Target, exoenzyme S synthesis protein B from Pseudomonas: MRRAATCALVASALLGCVSQPAAPEHTLDLTGTVSSRLVLTQAAYVRVRVYEVSQGQPRQVATSDYRVSALPLGVQFKVPATKDRQWLIKSELAWSQAGSVQARGWQQGVPGQAVHLQLSPLTCYPNCRINRPQ

Starting binder: MSRRELFAELEEFADEFEVNIRAGAEPEAGGPLFQSIARTRDPSLEEERRELARRYPGAGDGDEAFSEAIDRFRERVLAALAA

Backbone model:
Amino acid sequence: MRRAATCALVASALLGCVSQPAAPEHTLDLTGTVSSRLVLTQAAYVRVRVYEVSQGQPRQVATSDYRVSALPLGVQFKVPATKDRQWLIKSELAWSQAGSVQARGWQQGVPGQAVHLQLSPLTCYPNCRINRPQ
Amino acid sequence: MSRRELFAELEEFADEFEVNIRAGAEPEAGGPLFQSIARTRDPSLEEERRELARRYPGAGDGDEAFSEAIDRFRERVLAALAA
Repeated sequence: MRRAATCALVASALLGCVSQPAAPEHTLDLTGTVSSRLVLTQAAYVRVRVYEVSQGQPRQVATSDYRVSALPLGVQFKVPATKDRQWLIKSELAWSQAGSVQARGWQQGVPGQAVHLQLSPLTCYPNCRINRPQ
Repeated sequence: MSRRELFAELEEFADEFEVNIRAGAEPEAGGPLFQSIARTRDPSLEEERRELARRYPGAGDGDEAFSEAIDRFRERVLAALAA
């Protein structure tokens, strides 16, 4: 009686460890929001890119893409844990996943603080296009 | 250079330049942005790049006007490359 219950409990415990991050132990969560004065009248694609700045040299360390019908949008990234470094964060909005950027925002981030990205329209908004071949 | 390649360069150029300015980076030799400006053979474009770098307003404020200046500079470099 007791041996069957013990086997079941042990098997359940061992199966729970498969999803551990493969990343180094030096990551932390960067959280925040993307907002705008713009009122979205259609679905949009928001891309957020995070750059780590080290000795004045930026390096992209995270990117996320979101499909949204409204703002604000909550965001979260795993980034390298750096105690005294800053991140430079860019948000972009477009009407399709590969579309031209319509609005953009920049924010510096520091460890332990949420970021608040404000999208501002480009001068060509809402009809930004680069001459893309058909 | 094809129109498609010029489009891709335009998008990356503006992003690379603005990222470097906001990070406080000095130009590194051999970077695609600085090579693109050099390909124009127009020294006034490199002078404009340095002027934009000098007047960067700092984080968290007034970014729309600065990003618009970057966009206008991007258009000038592309016009020079297309000429």

The site comprised strand residues of the target, including Y51, V53, P58, K90, R104 and W106, and loops that included R132 and P133. The binder met it mainly through helix 1, with further contacts from helix 4. Every structure and outcome described here came from computational prediction, not from measurement.

## Variant 1: S36I

S36I replaced a serine in binder helix 2 that had no steady contact with the target. The edit seemed to hurt predicted binding. The variant could not be placed on the target with confidence, and the contacts offered no explanation.

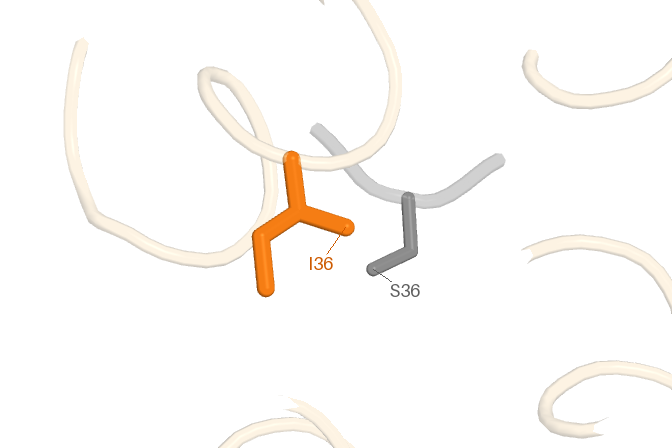
S36I, with the old side chain in gray and the new in orange; target residues, blue in these close-ups, are too distant to appear here. Only one of the repeated predictions is pictured each time, with dashes for its possible hydrogen bonds; the discussion ignores those that don't recur across predictions.

## Variant 2: S67R

Binder S67, in helix 4, only grazed target R104 and W106. As a result of S67R, much of the predicted affinity was lost. No reliable pose emerged. A long, positive side chain beside R104 may have brought both crowding and charge repulsion.

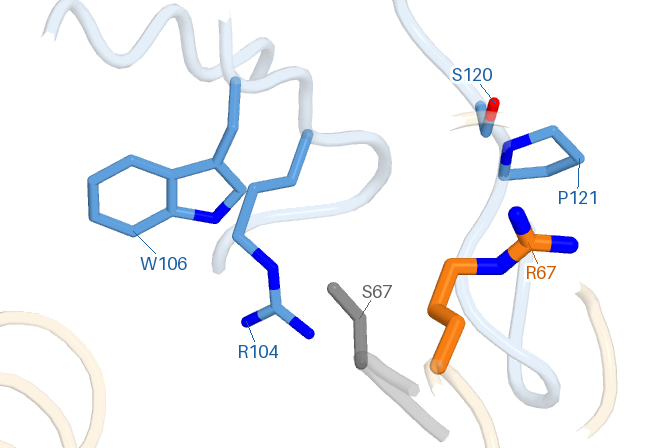
S67R near target R104, W106, S120 and P121, with the variant laid onto the earlier design's pose.

## Variant 3: F66L

F66L put a smaller hydrophobic residue at a helix 4 position with no lasting target contact. It was predicted to strengthen binding, and the variant became the incumbent. L66 stayed clear of the target too, but binder G62 gained a backbone-to-backbone hydrogen bond with target W106. Leucine may have let the loop before helix 4 settle against that strand.

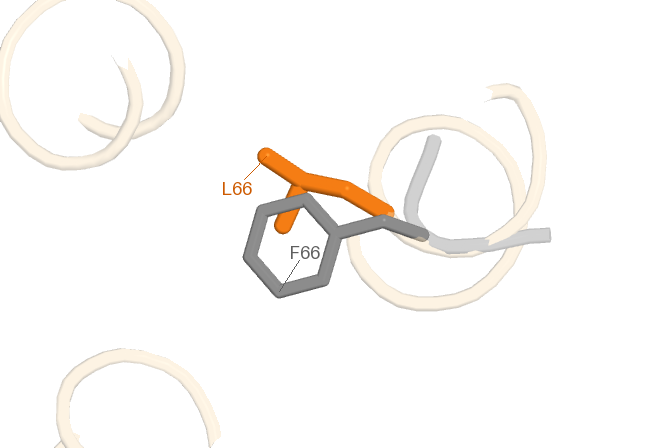
F66L, with the old binder laid onto the new pose and no target residue close enough to draw.

## Variant 4: R22L

R22L changed a helix 1 arginine that rested against target W106. The edit seemed to hurt predicted binding badly. Leucine still packed on W106, and new contacts appeared elsewhere, including a salt bridge from binder E18 to target K90. However, the G62 backbone bond disappeared, as did a salt bridge from binder E64 to target R104. Arginine can lay its charged end against an aromatic ring, and hydrophobic contact alone was apparently no substitute.

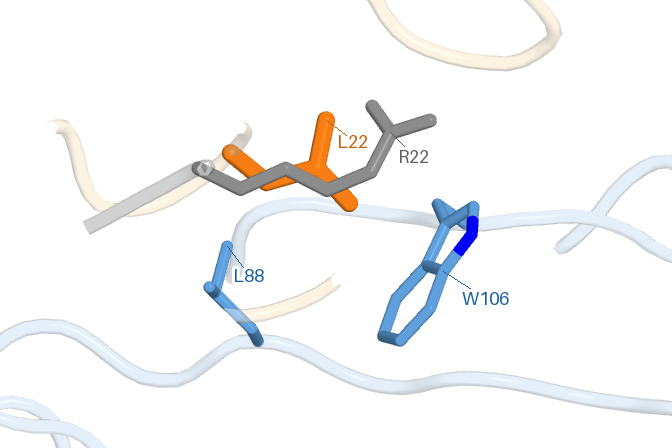
R22L beside target L88 and W106.

## Variant 5: S67A

S67A removed the hydroxyl from the binder serine at the edge of target R104 and W106. Predicted affinity fell as a result. Alanine packed on R104, but binder R3, D15 and D61 lost their packing on target P133, K90 and Q107, respectively. Since alanine added no bulk, the hydroxyl itself may have helped to seat the binder.

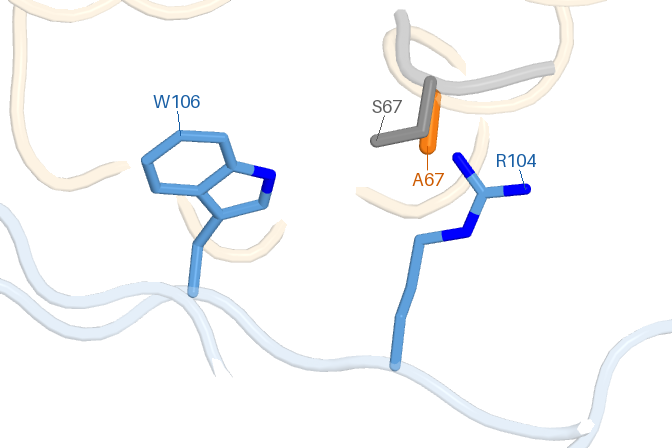
S67A beside target R104 and W106.

## Variant 6: S67V

S67V put a branched, nonpolar side chain in place of the same serine, which lightly touched target R104 and W106. It was predicted to weaken binding greatly. The variant had no dependable pose. Valine both lacked the hydroxyl and needed more room, and either could have contributed.

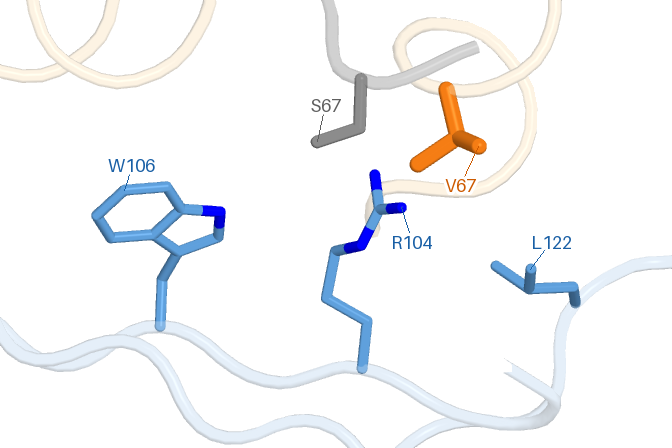
S67V near target R104, W106 and L122.

## Variant 7: S67N

S67N kept binder position 67 polar but enlarged the side chain that brushed target R104 and W106. The edit seemed to do major harm to predicted binding. Asparagine formed a hydrogen bond to R104, but the pose shifted, and binder F7, D15 and D61 no longer packed on target P133, K90 and Q107, respectively. Taken together, the four substitutions suggested that this position needed to be both small and polar.

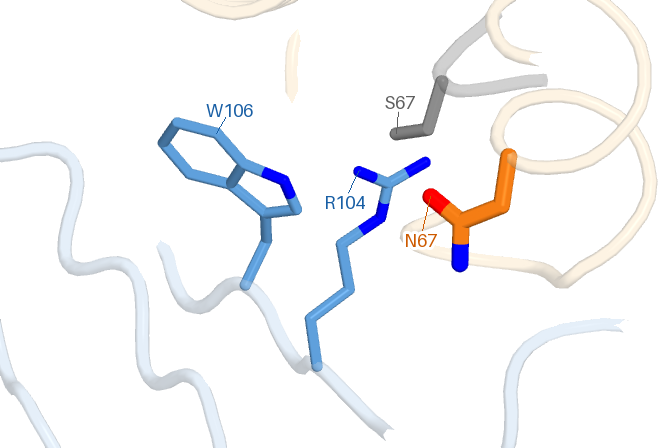
S67N beside target R104 and W106.

## Variant 8: N20S

N20S shortened a helix 1 side chain that lay against target P58. Predicted affinity rose, and this variant, carrying F66L+N20S, became the incumbent. Serine made only glancing contact with target G56 and P58. The smaller residue may have fitted more easily beside them, although no new interaction accounted for the gain.

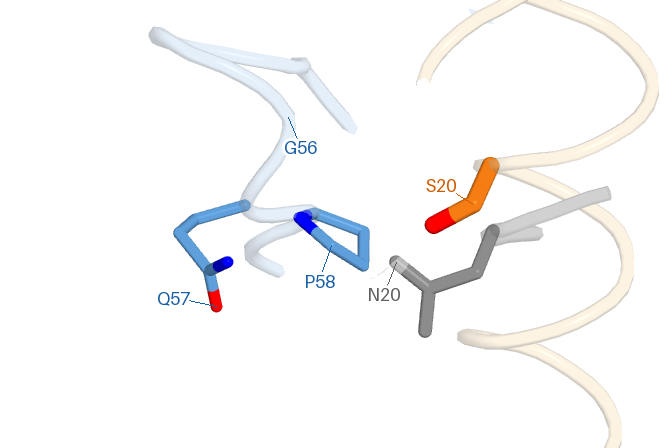
N20S near target G56, Q57 and P58.

## Variant 9: D61E

Binder loop residue D61 packed on target Q107 and hydrogen-bonded to the backbone of Q108. D61E was predicted to leave binding essentially unchanged, and the incumbent stayed. Glutamate preserved both interactions, though binder R22 lost its packing on target L88. The loop apparently had enough play for either acidic side chain.

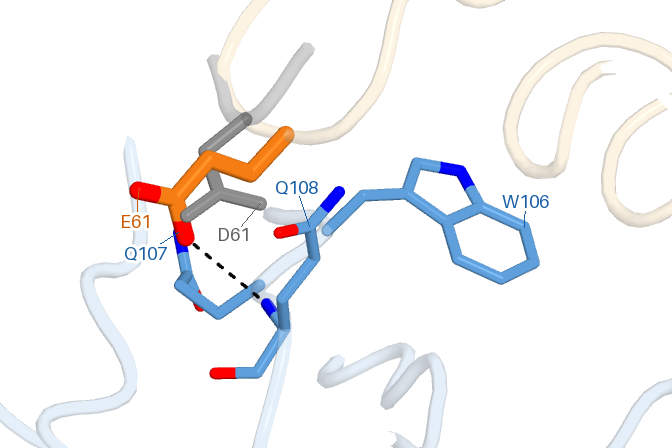
D61E beside target W106, Q107 and Q108.

## Variant 10: E26N

E26N removed the charge from a binder loop residue that just reached target G56. The edit seemed not to matter for predicted binding and was not kept. Asparagine made the same faint contact, suggesting that the charge contributed little there.

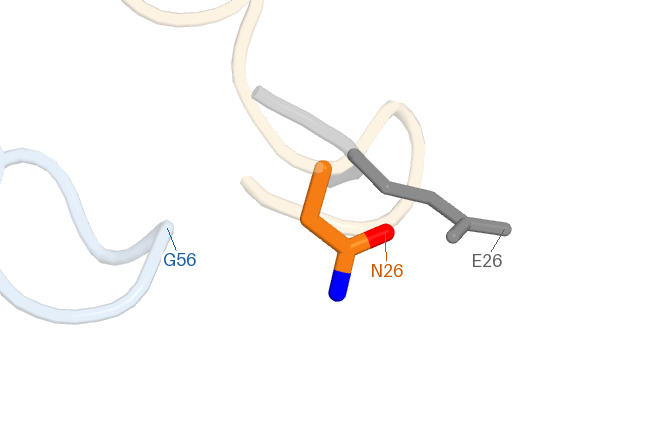
E26N near target G56.

## Variant 11: R3K

R3K exchanged one long basic residue for another near the start of helix 1, where arginine packed on target P133. Predicted affinity was neither gained nor lost to any real degree, so R3 remained. Lysine also lay against P133, probably because both side chains offered a hydrocarbon stem to the proline ring.

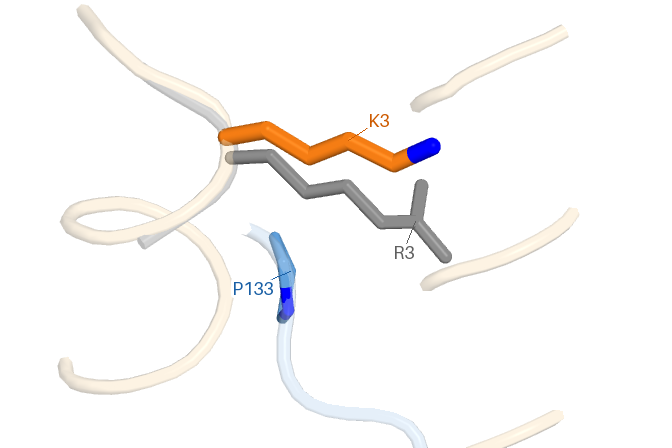
R3K beside target P133.

## Variant 12: E68Y

E68Y introduced an aromatic ring in helix 4, where glutamate made marginal contact with target R104 and T123. It was predicted to weaken binding sharply. Tyrosine packed on target R132 and P133, but with the binder in a different pose. The ring may have fitted poorly in the original arrangement, and a negative charge near R104 was also given up.

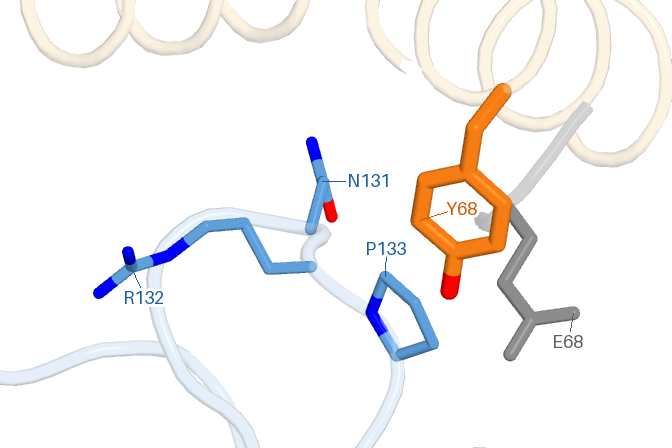
E68Y near target N131, R132 and P133, with the old binder laid onto the new pose.

## Variant 13: E18R

E18R reversed the charge of a helix 1 residue that both hydrogen-bonded to target W106 and packed against it. The edit seemed very damaging to predicted binding. No convincing pose was found. Arginine could not accept a hydrogen bond as glutamate did, and it would have brought positive charge near target K90, both plausible causes.

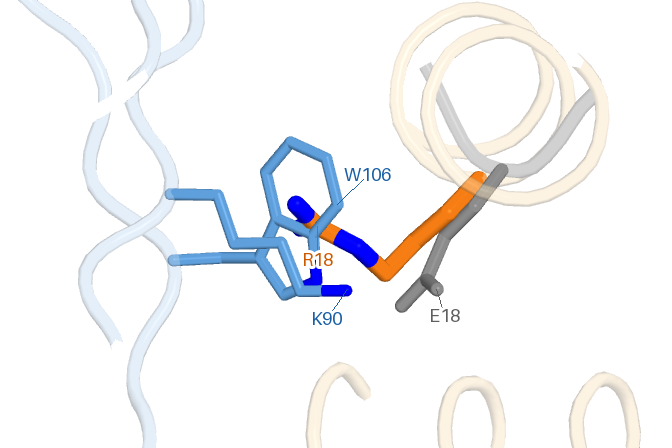
E18R near target K90 and W106, with the variant laid onto the earlier design's pose.

## Variant 14: R49A

R49A trimmed the binder's own R49, a helix 3 residue with no persistent target contact. Predicted affinity increased, and the new incumbent carried F66L+N20S+R49A. Alanine did not engage the target either, so the contacts left the gain unexplained. An effect on the binder's fold or overall charge was possible.

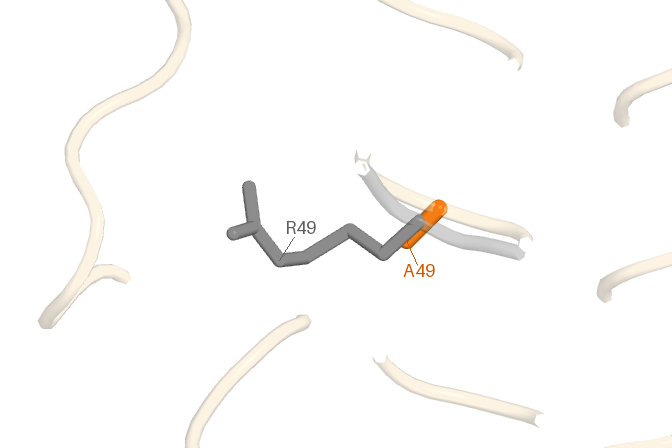
Binder edit R49A, with no target residue close enough to draw.

## Variant 15: A38S

A38S added a hydroxyl in binder helix 2, at a position with no stable target contact. Binding was predicted to stay about the same, and the edit was dropped. Serine likewise remained off the interface, where this small change was apparently tolerated.

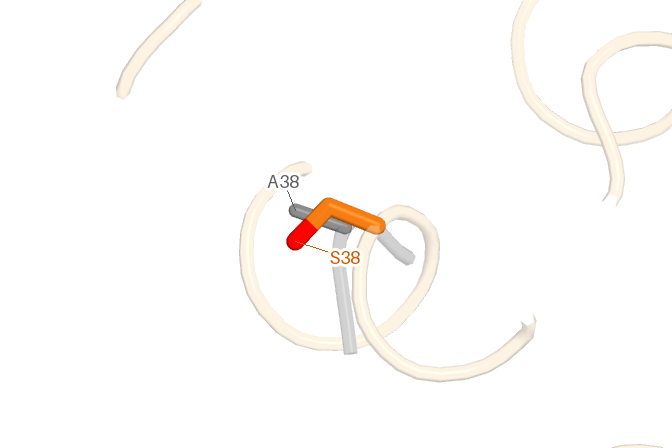
A38S, with no target residue near enough to be shown.

## Variant 16: R22F

R22F placed an aromatic ring where the incumbent's R22 packed on target L88 and W106. The edit seemed to hurt predicted binding severely. The variant could not be confidently positioned. With leucine also having fared badly, the likely requirement was arginine's reach, charge or both, despite the nonpolar neighbours.

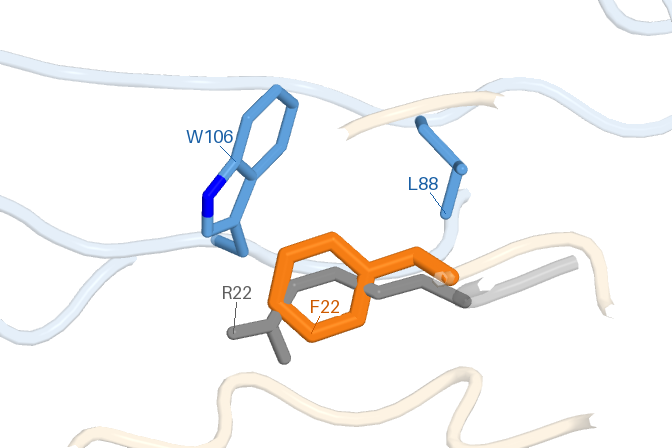
R22F beside target L88 and W106.

## Variant 17: A25F

A25F enlarged a binder loop residue that scarcely touched target G56. Predicted affinity showed no real gain or loss, and the incumbent stood. Phenylalanine packed on target V53 and G56, so there was room for it, but added contact at this edge evidently counted for little.

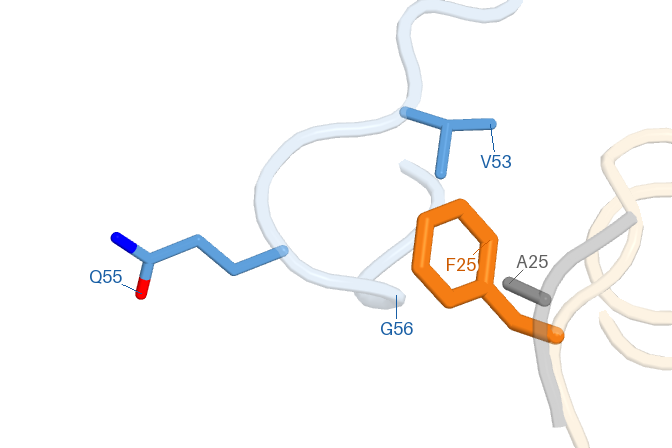
A25F near target V53, Q55 and G56.

## The resulting design

The best design overall carried F66L+N20S+R49A: MSRRELFAELEEFADEFEVSIRAGAEPEAGGPLFQSIARTRDPSLEEEARELARRYPGAGDGDEALSEAIDRFRERVLAALAA

It was predicted to bind far better than the starting binder, and its interface was modelled with confidence. Two of its three edits lay away from the target, and the third made a contacting side chain smaller.

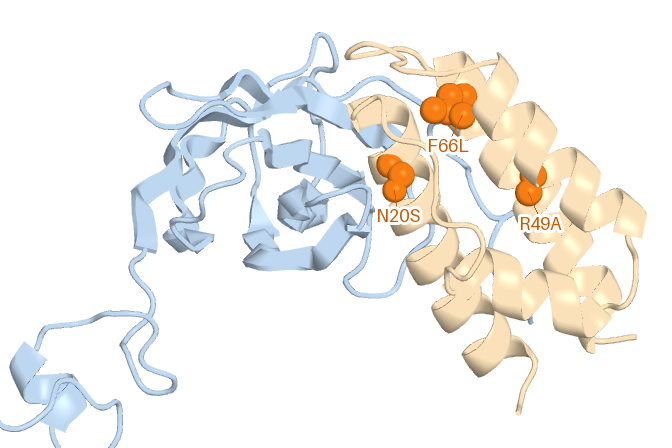
The whole final complex, with the target in pale blue, the binder in pale orange and the side chains that differ from the start as orange spheres.

## What the target wanted

The predictions favored a helix laid across the target's strands, with W106 as the central contact. Binder E18 supplied a hydrogen bond to W106, and R22 packed on both W106 and L88. Charge reversal at 18 and hydrophobic replacements at 22 were strongly disfavored. Nonpolar contact came from binder V19 on target Y51, P58, L88 and W106, from A23 on V53, and from F7 on N131, R132 and P133, although those binder positions were never varied.

Acidic side chains met the target's basic residues in the final model. Binder D15 formed salt bridges with target R49 and K90, despite lying close to the like-charged E92, while binder E64 and D71 both paired with target R104. These positions were also untested. Binder position 61 accepted either acid against target Q107 and the Q108 backbone, and position 3 accepted either arginine or lysine against target P133.

The predictions favored serine at binder position 20, beside target P58, and at 67, beside R104 and W106, where every replacement did worse. Tyrosine at 68 was another change to avoid, while the edits at loop positions 25 and 26 made little difference. Away from the interface, the models preferred leucine at 66 and alanine at 49, and disfavored isoleucine at 36. A new local contact was a poor guide to predicted binding, and keeping the existing pose and its polar interactions appeared to matter more.